A tryptophan, with its broad indole ring, is the most distinctive residue at the site considered here on Gll2830, a protein from Gloeobacterales. It belongs to a mostly helical surface where small and aliphatic side chains are bordered by serine and glutamate. The binder is a 64-residue miniprotein with two helices. All structures and binding effects described here are computed predictions, and none is an experimental observation.

Target sequence, possibly one domain of the protein: MSPMSSQSSLKPIAGAALIQEWLKAKLSERLKISTEEIDPEETFSSHGLSSAQALILLAQLEEWLDLHLSPTLFWNHPTLVSFSHRIAEEAAGPAHPKPDQGEPRWKR

Starting binder: NKKEEDEEEFRELMKELFPLYEELKRVIKSGDADEEEFEKIIERISGVLSRLEEFRREMRRRRR

Computed backbone of the complex, before any changes:
């Protein structure tokens, strides 16, 4: 077992856990519930977050992380944990622009 | 051609949503907007999102 000595050029960009904690804090503020009441595996809407509030959070997240994020991400990743993980992948960037960004080209 | 109309309606809603989202981002970044401007943007976004949510529910029903 050797922890990777990851000090070189790894991007110290927010990881999924940090993003999740940030989102929990924002959810707690907006919904007036404790962060302990937030279940990361439930959907944002299950906690009472409206879609407009979700877009506000998305915009705040973009500003915080200096990223471009599609507003459709909430529909594709509707739980706190899946959303946080996807954002962390966006923030880590590219290990490379591998994702098929969406288009099933005709190569299928 | 209801399918094409459904897809076009979705595209029109997204075309409304994206600029409103960009405006929301601008307002948040600048810190300038007063509360009334912020509320107007949120209200417009909420309307578009409500229509998108209904559309998405219809699409789910049509899946096999």
């Amino acid at each position: 077992m050797s922890p990777m000595s990851s000090q070189s050029s790894l991007k110290p960009i927010a990881g999924a856990a940090l993003i999740q904690e940030w989102l929990k804090a924002k959810l707690s503020e907006r919904l007036k519930i404790s962060t302990e009441e937030i279940d990361p595996e439930e959907t944002f809407s299950s906690h009472g977050l409206s879609s407009a509030q979700a877009l506000i959070l998305l915009a705040q997240l973009e500003e915080w992380l200096d990223l471009h994020l599609s507003p459709t991400l909430f529909w594709n990743h509707p739980t706190l944990v899946s959303f946080s993980h996807r954002i962390a992948e966006e923030a880590a960037g590219p290990a490379h622009p591998k994702p098929d960004q969406g288009e099933p080209r005709w190569k299928r | 051609n209801k399918k094409e109309e459904d897809e076009e309606e979705f595209r029109e809603l997204m075309k409304e949503l994206f600029p409103l989202y960009e405006e929301l981002k601008r307002v948040i970044k600048s810190g300038d907007a007063d509360e009334e401007e912020f509320e107007k943007i949120i209200e417009r976004i909420s309307g578009v999102l409500s229509r998108l949510e209904e559309f998405r529910r219809e699409m789910r029903r049509r899946r096999r």

The binder's first helix runs from the target's W75 and P71, past L55 and A59, to E62 and E63. Its second helix meets the target's I56, S51, L55 and W75. Every substitution is in the binder, and each mutant is built on and compared with the current lead, initially the starting design.

The first mutant combines Y21R, L24Y, K25I and F38Y. Y21 lies against the target's L55, L58, A59 and P71 and hydrogen-bonds to E62, with which K25 forms a salt bridge. L24 touches the target's L55, I56 and A59, and F38 touches I56. The mutant ranks worse, and no reliable pose emerges. Losing both the tyrosine ring and the lysine's charge is a plausible cause, although the four substitutions cannot be separated.

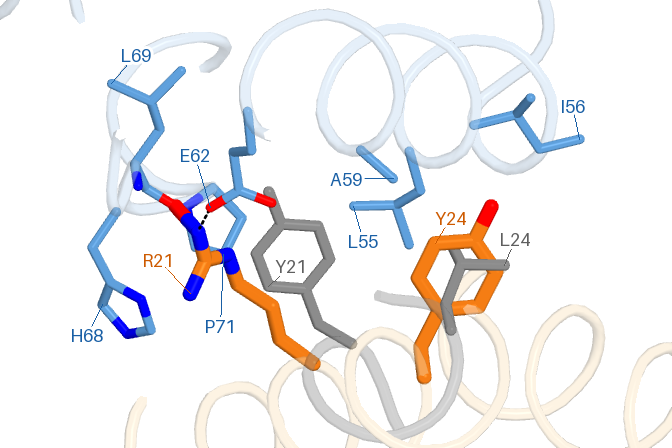
Y21R and L24Y near the target's L55, A59, E62 and P71, with old side chains in gray, new ones in orange and target residues in blue. The close-ups each come from a single predicted structure, whose polar contacts are dashed; the discussion ignores those that don't recur across predictions.

K25G and R56Y alter the lysine paired with the target's E62 and an arginine resting on the target's W75. Predicted binding is weaker, and the binder's placement is uncertain. Glycine cannot form the salt bridge and tends to destabilize helices, though the new tyrosine may also contribute.

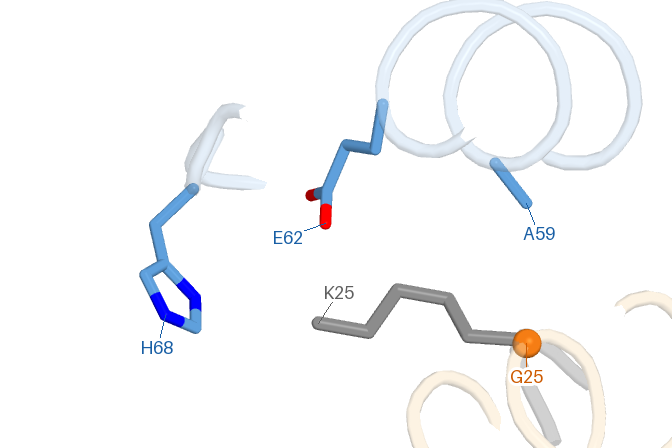
K25G, overlaid on the earlier pose, near the target's A59 and E62.

Y21L with K25H replaces both residues that make polar bonds to the target's E62. This mutant ranks far worse and has no dependable pose. Leucine lacks a hydroxyl and histidine is mostly neutral, so the glutamate is probably left without a good partner.

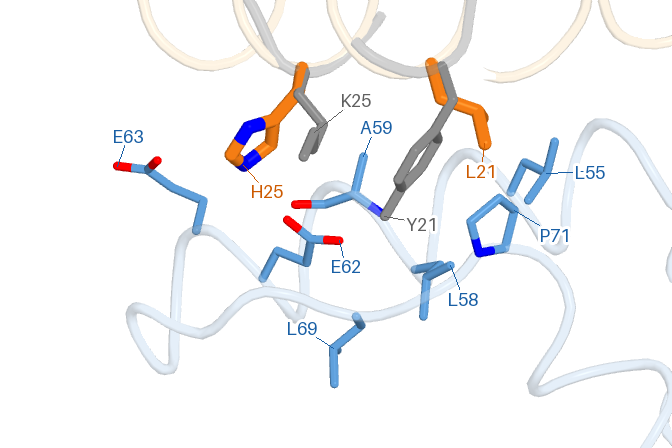
Y21L and K25H, overlaid on the earlier pose, near the target's L55, A59, E62 and P71.

In the next mutant, K29R changes a lysine beside the target's E63, and L49T a leucine against the target's S51 and L55. The modelled interaction gets stronger, making this the current lead. R29 forms salt bridges with E62 and E63, while T49 touches S51 and W75. The binder's M14 and F18 also reach the target's T72 and I42 reaches A52, though I28 leaves Q60. Better charge pairing and a closer fit around the smaller threonine could each explain the gain.

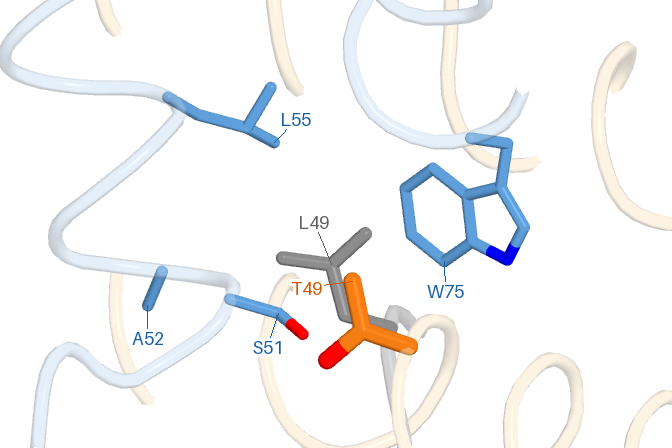
L49T beside the target's S51, A52, L55 and W75.

L24Y and R29F put aromatic rings in place of the leucine on the target's L55 and I56 and the arginine between its glutamates. The pair ranks worse, with no trustworthy pose. Phenylalanine cannot balance an acid, and tyrosine may be too bulky at 24, but neither is tested alone.

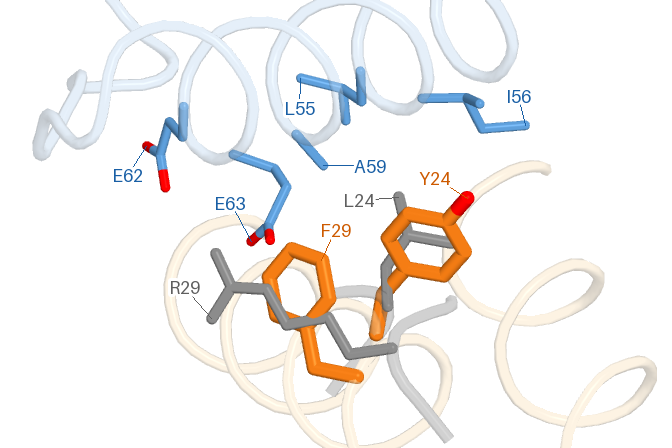
L24Y and R29F near the target's L55, I56, E62 and E63.

E53D shortens a glutamate that has no steady contact in the current lead, and R56M replaces an arginine that only grazes the target's W75 and P78. Predicted binding is stronger, and both are retained. D53 hydrogen-bonds to the target's S51 and W75, M56 still just brushes W75, and I42 loses its contact with the target's A52. The shorter acid may hold its carboxylate where both the serine hydroxyl and the indole NH can reach it.

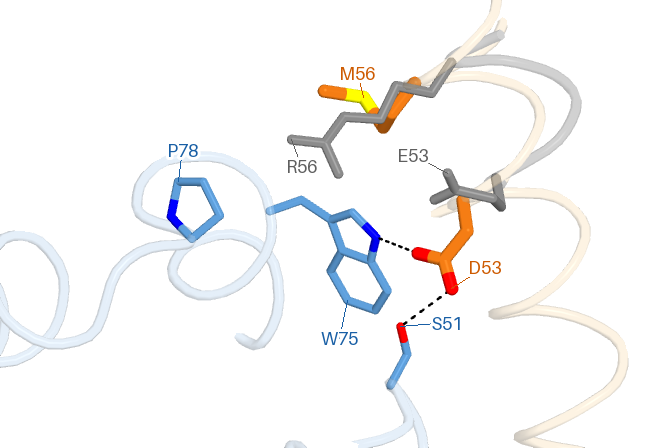
E53D and R56M near the target's S51, W75 and P78.

F18H, V27I, I28M and G31P come together. F18 sits on the target's P71 and T72, and I28 lightly touches I56 and A59; V27 and the loop residue G31 have no lasting contact. The mutant ranks better and becomes the current lead. H18 keeps only P71, M28 settles against A59, and the other two remain out of contact. Methionine's reach or a stiffer loop may help, but the credit cannot be assigned.

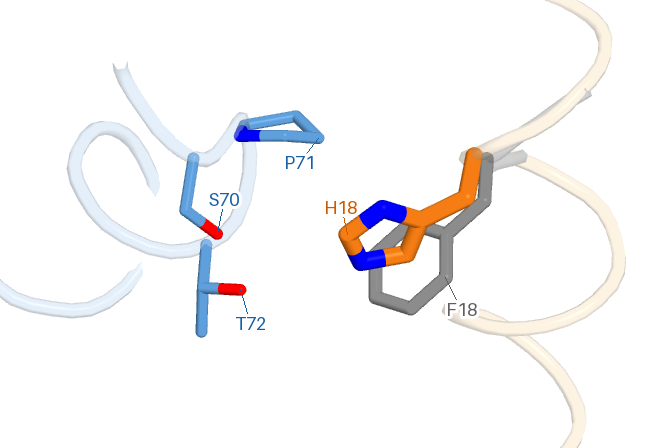
F18H, with the old binder overlaid on the new pose, beside the target's P71 and T72.

D6E changes a residue outside the interface, while L17M changes one lying on the target's L55 and W75. The modelled interaction gets weaker. M17 exchanges W75 for P71, and R29 loses its salt bridge to the target's E63. A flexible methionine may fill this space less snugly than leucine.

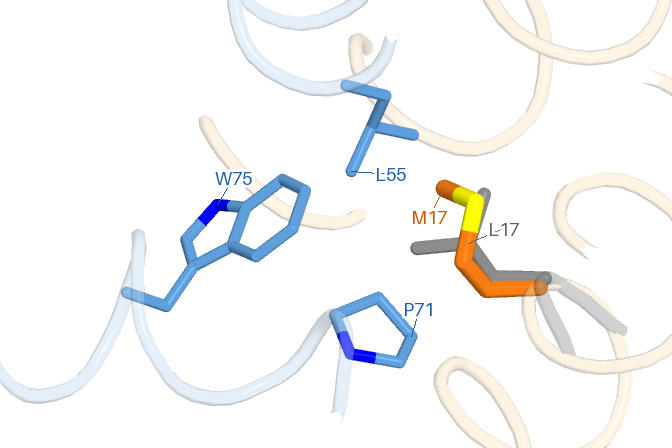
L17M among the target's L55, P71 and W75.

E9Q, made alone, neutralizes a glutamate that has no steady contact with the target. It ranks better and is carried forward. Q9 makes no steady contact either, so the contacts do not explain the gain.

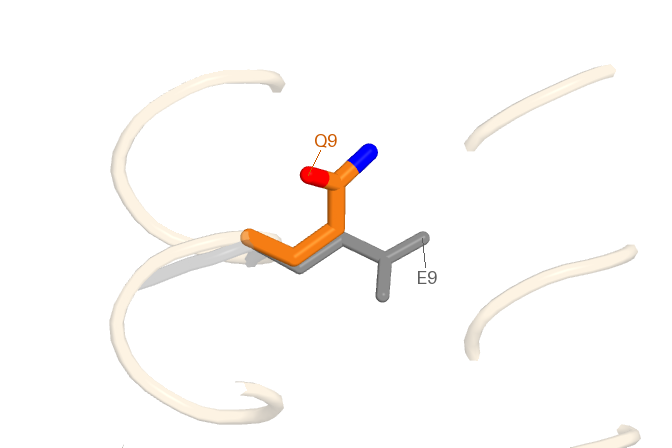
E9Q, with no target residue close enough to be drawn.

M14F, L17F, H18F and F38L rearrange the binder's aromatic residues. Beforehand, M14 covers the target's T72 and W75, L17 touches L55 and W75, H18 touches P71, and F38 touches I56. Predicted binding is much weaker. F14 and F18 keep the same partners and M56 moves onto W75, but F17 trades W75 for P71, L38 falls short of I56, and Y21 loses E62 altogether. The added rings may crowd the first helix and displace the tyrosine.

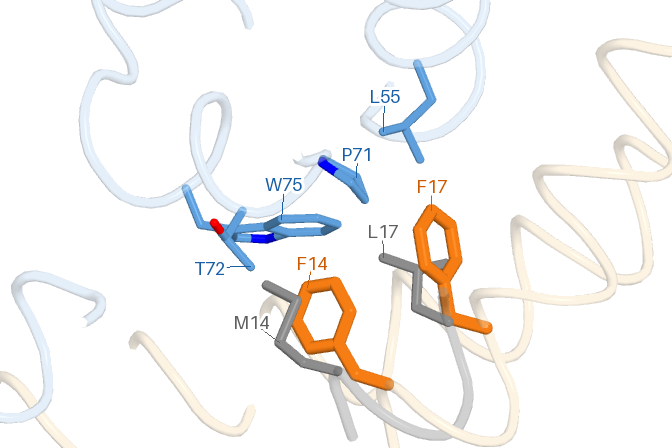
L17F and M14F near the target's L55, P71, T72 and W75.

L17Y and F38I again replace the leucine on the target's L55 and W75 and the phenylalanine on its I56. The result ranks far worse, without a well-defined pose. As in the previous mutant, a ring at 17 accompanies the loss of a ring at 38, so crowding at one position and lost reach at the other are both possible.

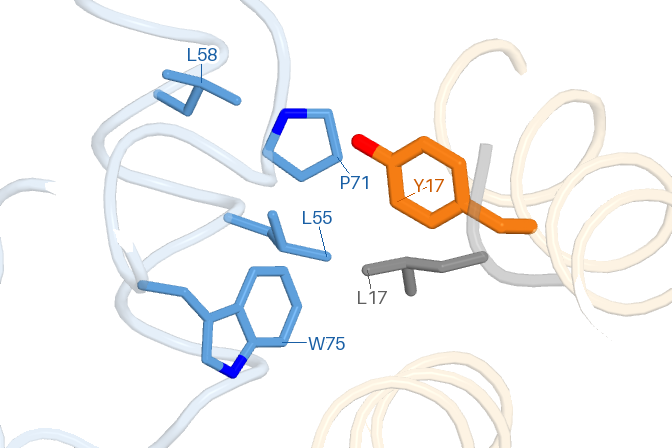
L17Y near the target's L55, L58, P71 and W75.

Y21N, on its own, replaces the tyrosine that spans the target's L55, L58, A59 and P71 and now hydrogen-bonds to both E62 and the A59 backbone. The modelled interaction gets weaker. N21 merely skims L55 and P71, and K25 no longer lies against E62. Asparagine can hydrogen-bond, but it appears too short to do so here or to cover the nonpolar patch.

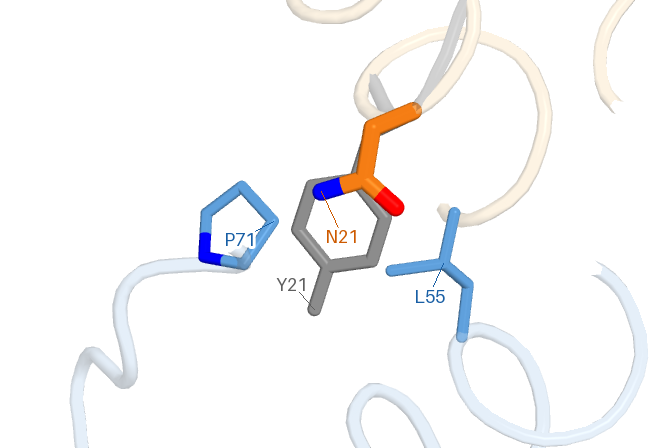
Y21N, with the old binder overlaid on the new pose, near the target's L55 and P71.

I42A trims a side chain that rests on the target's I56, and M56W enlarges one at the edge of the target's W75. Predicted binding is far weaker. A42 makes only faint contact with the target's A52, while the binder's W56 meets W106, near the target's C-terminus. Uncovering I56 is a likely cost, and the large indole may also fit poorly beside W75.

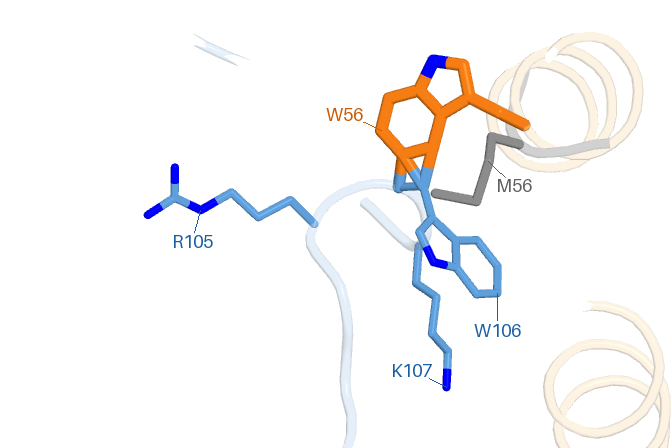
M56W, with the old binder overlaid on the new pose, near the target's R105, W106 and K107.

I45L and M56V alter an isoleucine against the target's A52 and the methionine brushing W75. This pair ranks better and becomes the current lead. L45 lightly touches A52 and L55, and V56 stays marginal to W75. L17 adds the target's P71 to its partners, while R29 gives up its salt bridge with E63. The contacts offer no clear explanation, though the first helix may seat a little differently.

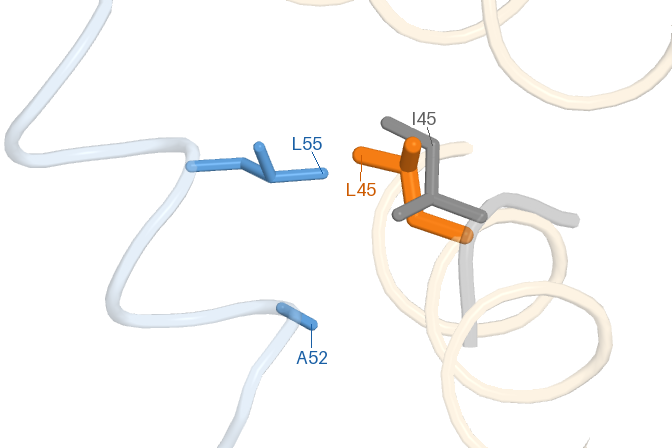
I45L beside the target's A52 and L55.

M14L, K40R, T49L and D53E include a return to the starting residues at 49 and 53. M14 lies on the target's T72 and W75, T49 and D53 both engage S51 and W75, and K40 has no steady partner. The modelled interaction gets much weaker. L14 loses T72, R40 stays out of contact, and L49 and E53 keep S51 but lose W75, with L49 turning to L55. L17 also leaves L55 and W75. Together, the substitutions seem to loosen the enclosure of the tryptophan.

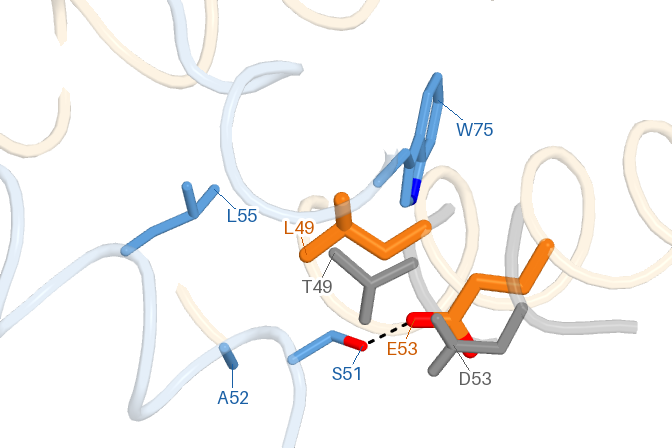
T49L and D53E near the target's S51, L55 and W75.

Y21S and L52V shrink the tyrosine reaching from the target's P71 to E62 and a leucine on the target's W75. The mutant ranks worse. V52 still contacts W75, whereas S21 retains only a glancing contact with P71. In keeping with Y21N, a hydroxyl seems insufficient without the ring that carries it to E62.

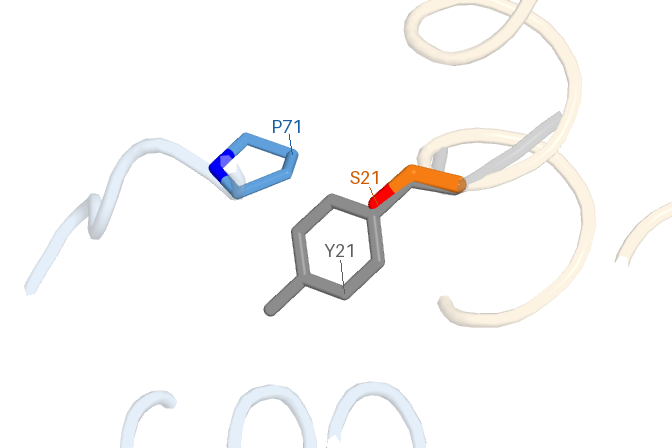
Y21S, with the old binder overlaid on the new pose, near the target's P71.

M14Q, L17V, M28L and L52M all affect nonpolar contacts: M14 with the target's T72 and W75, L17 with L55, P71 and W75, M28 with I56 and A59, and L52 with W75. Predicted binding is far weaker. Q14 and V17 both lose W75, V17 hardly reaches L55 and P71, and L28 only grazes A59. M52 keeps W75 and H18 regains the target's P71, but this apparently cannot offset thinner packing along the first helix.

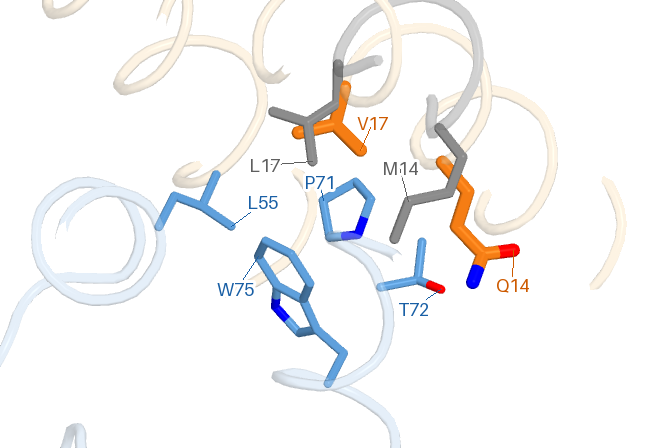
L17V and M14Q near the target's L55, P71, T72 and W75.

D6Y changes a residue away from the interface, and I42V removes one carbon from a side chain on the target's I56. The mutant ranks worse. Y6 finds no steady partner, and V42 only skims the target's A52 and I56, although H18 again picks up P71. As with alanine, the shorter side chain at 42 probably covers I56 too poorly.

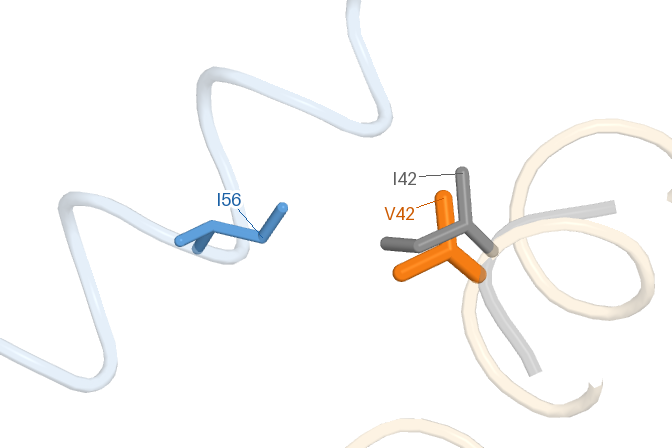
I42V beside the target's I56.

The best design overall is therefore the one produced by I45L and M56V. Relative to the start it carries E9Q, F18H, V27I, I28M, K29R, G31P, I45L, L49T, E53D and R56V, and it ranks far better, with a confidently predicted interface.

Final binder: NKKEEDEEQFRELMKELHPLYEELKRIMRSPDADEEEFEKIIERLSGVTSRLDEFVREMRRRRR

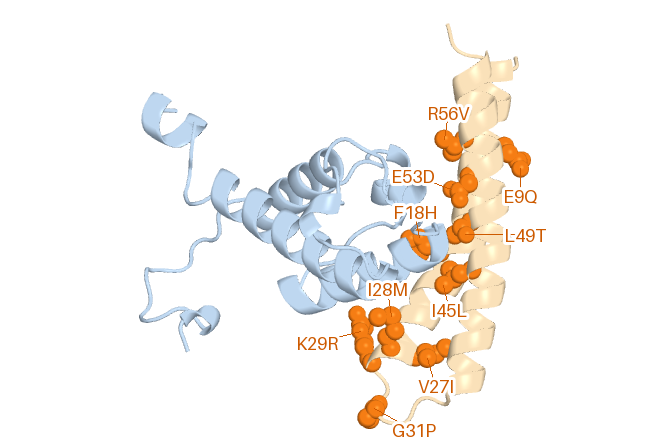
The final complex, with the target in pale blue, the binder in pale orange and side chains that differ from the start as orange spheres.

The predictions favor a binder that surrounds the target's W75 with nonpolar side chains, here F10, M14, L17 and L52, and adds short polar residues, T49 and D53, where the indole adjoins S51. They favor tyrosine at 21, whose ring covers the target's L55, L58, A59 and P71 while its hydroxyl reaches E62, with lysine at 25 pairing with the same glutamate. The target's I56 is covered by the binder's L24, M28, F38 and I42, which appear to need their hydrophobic reach.

The predictions disfavor replacing Y21, removing the positive charge at 25, shortening I42, and exchanging L17 for an aromatic, smaller or more flexible residue. Mutants with tyrosine at 24 or an aliphatic residue at 38 also rank worse. Of these preferences, only that for Y21 is supported by a single substitution; the others are inferred from combinations.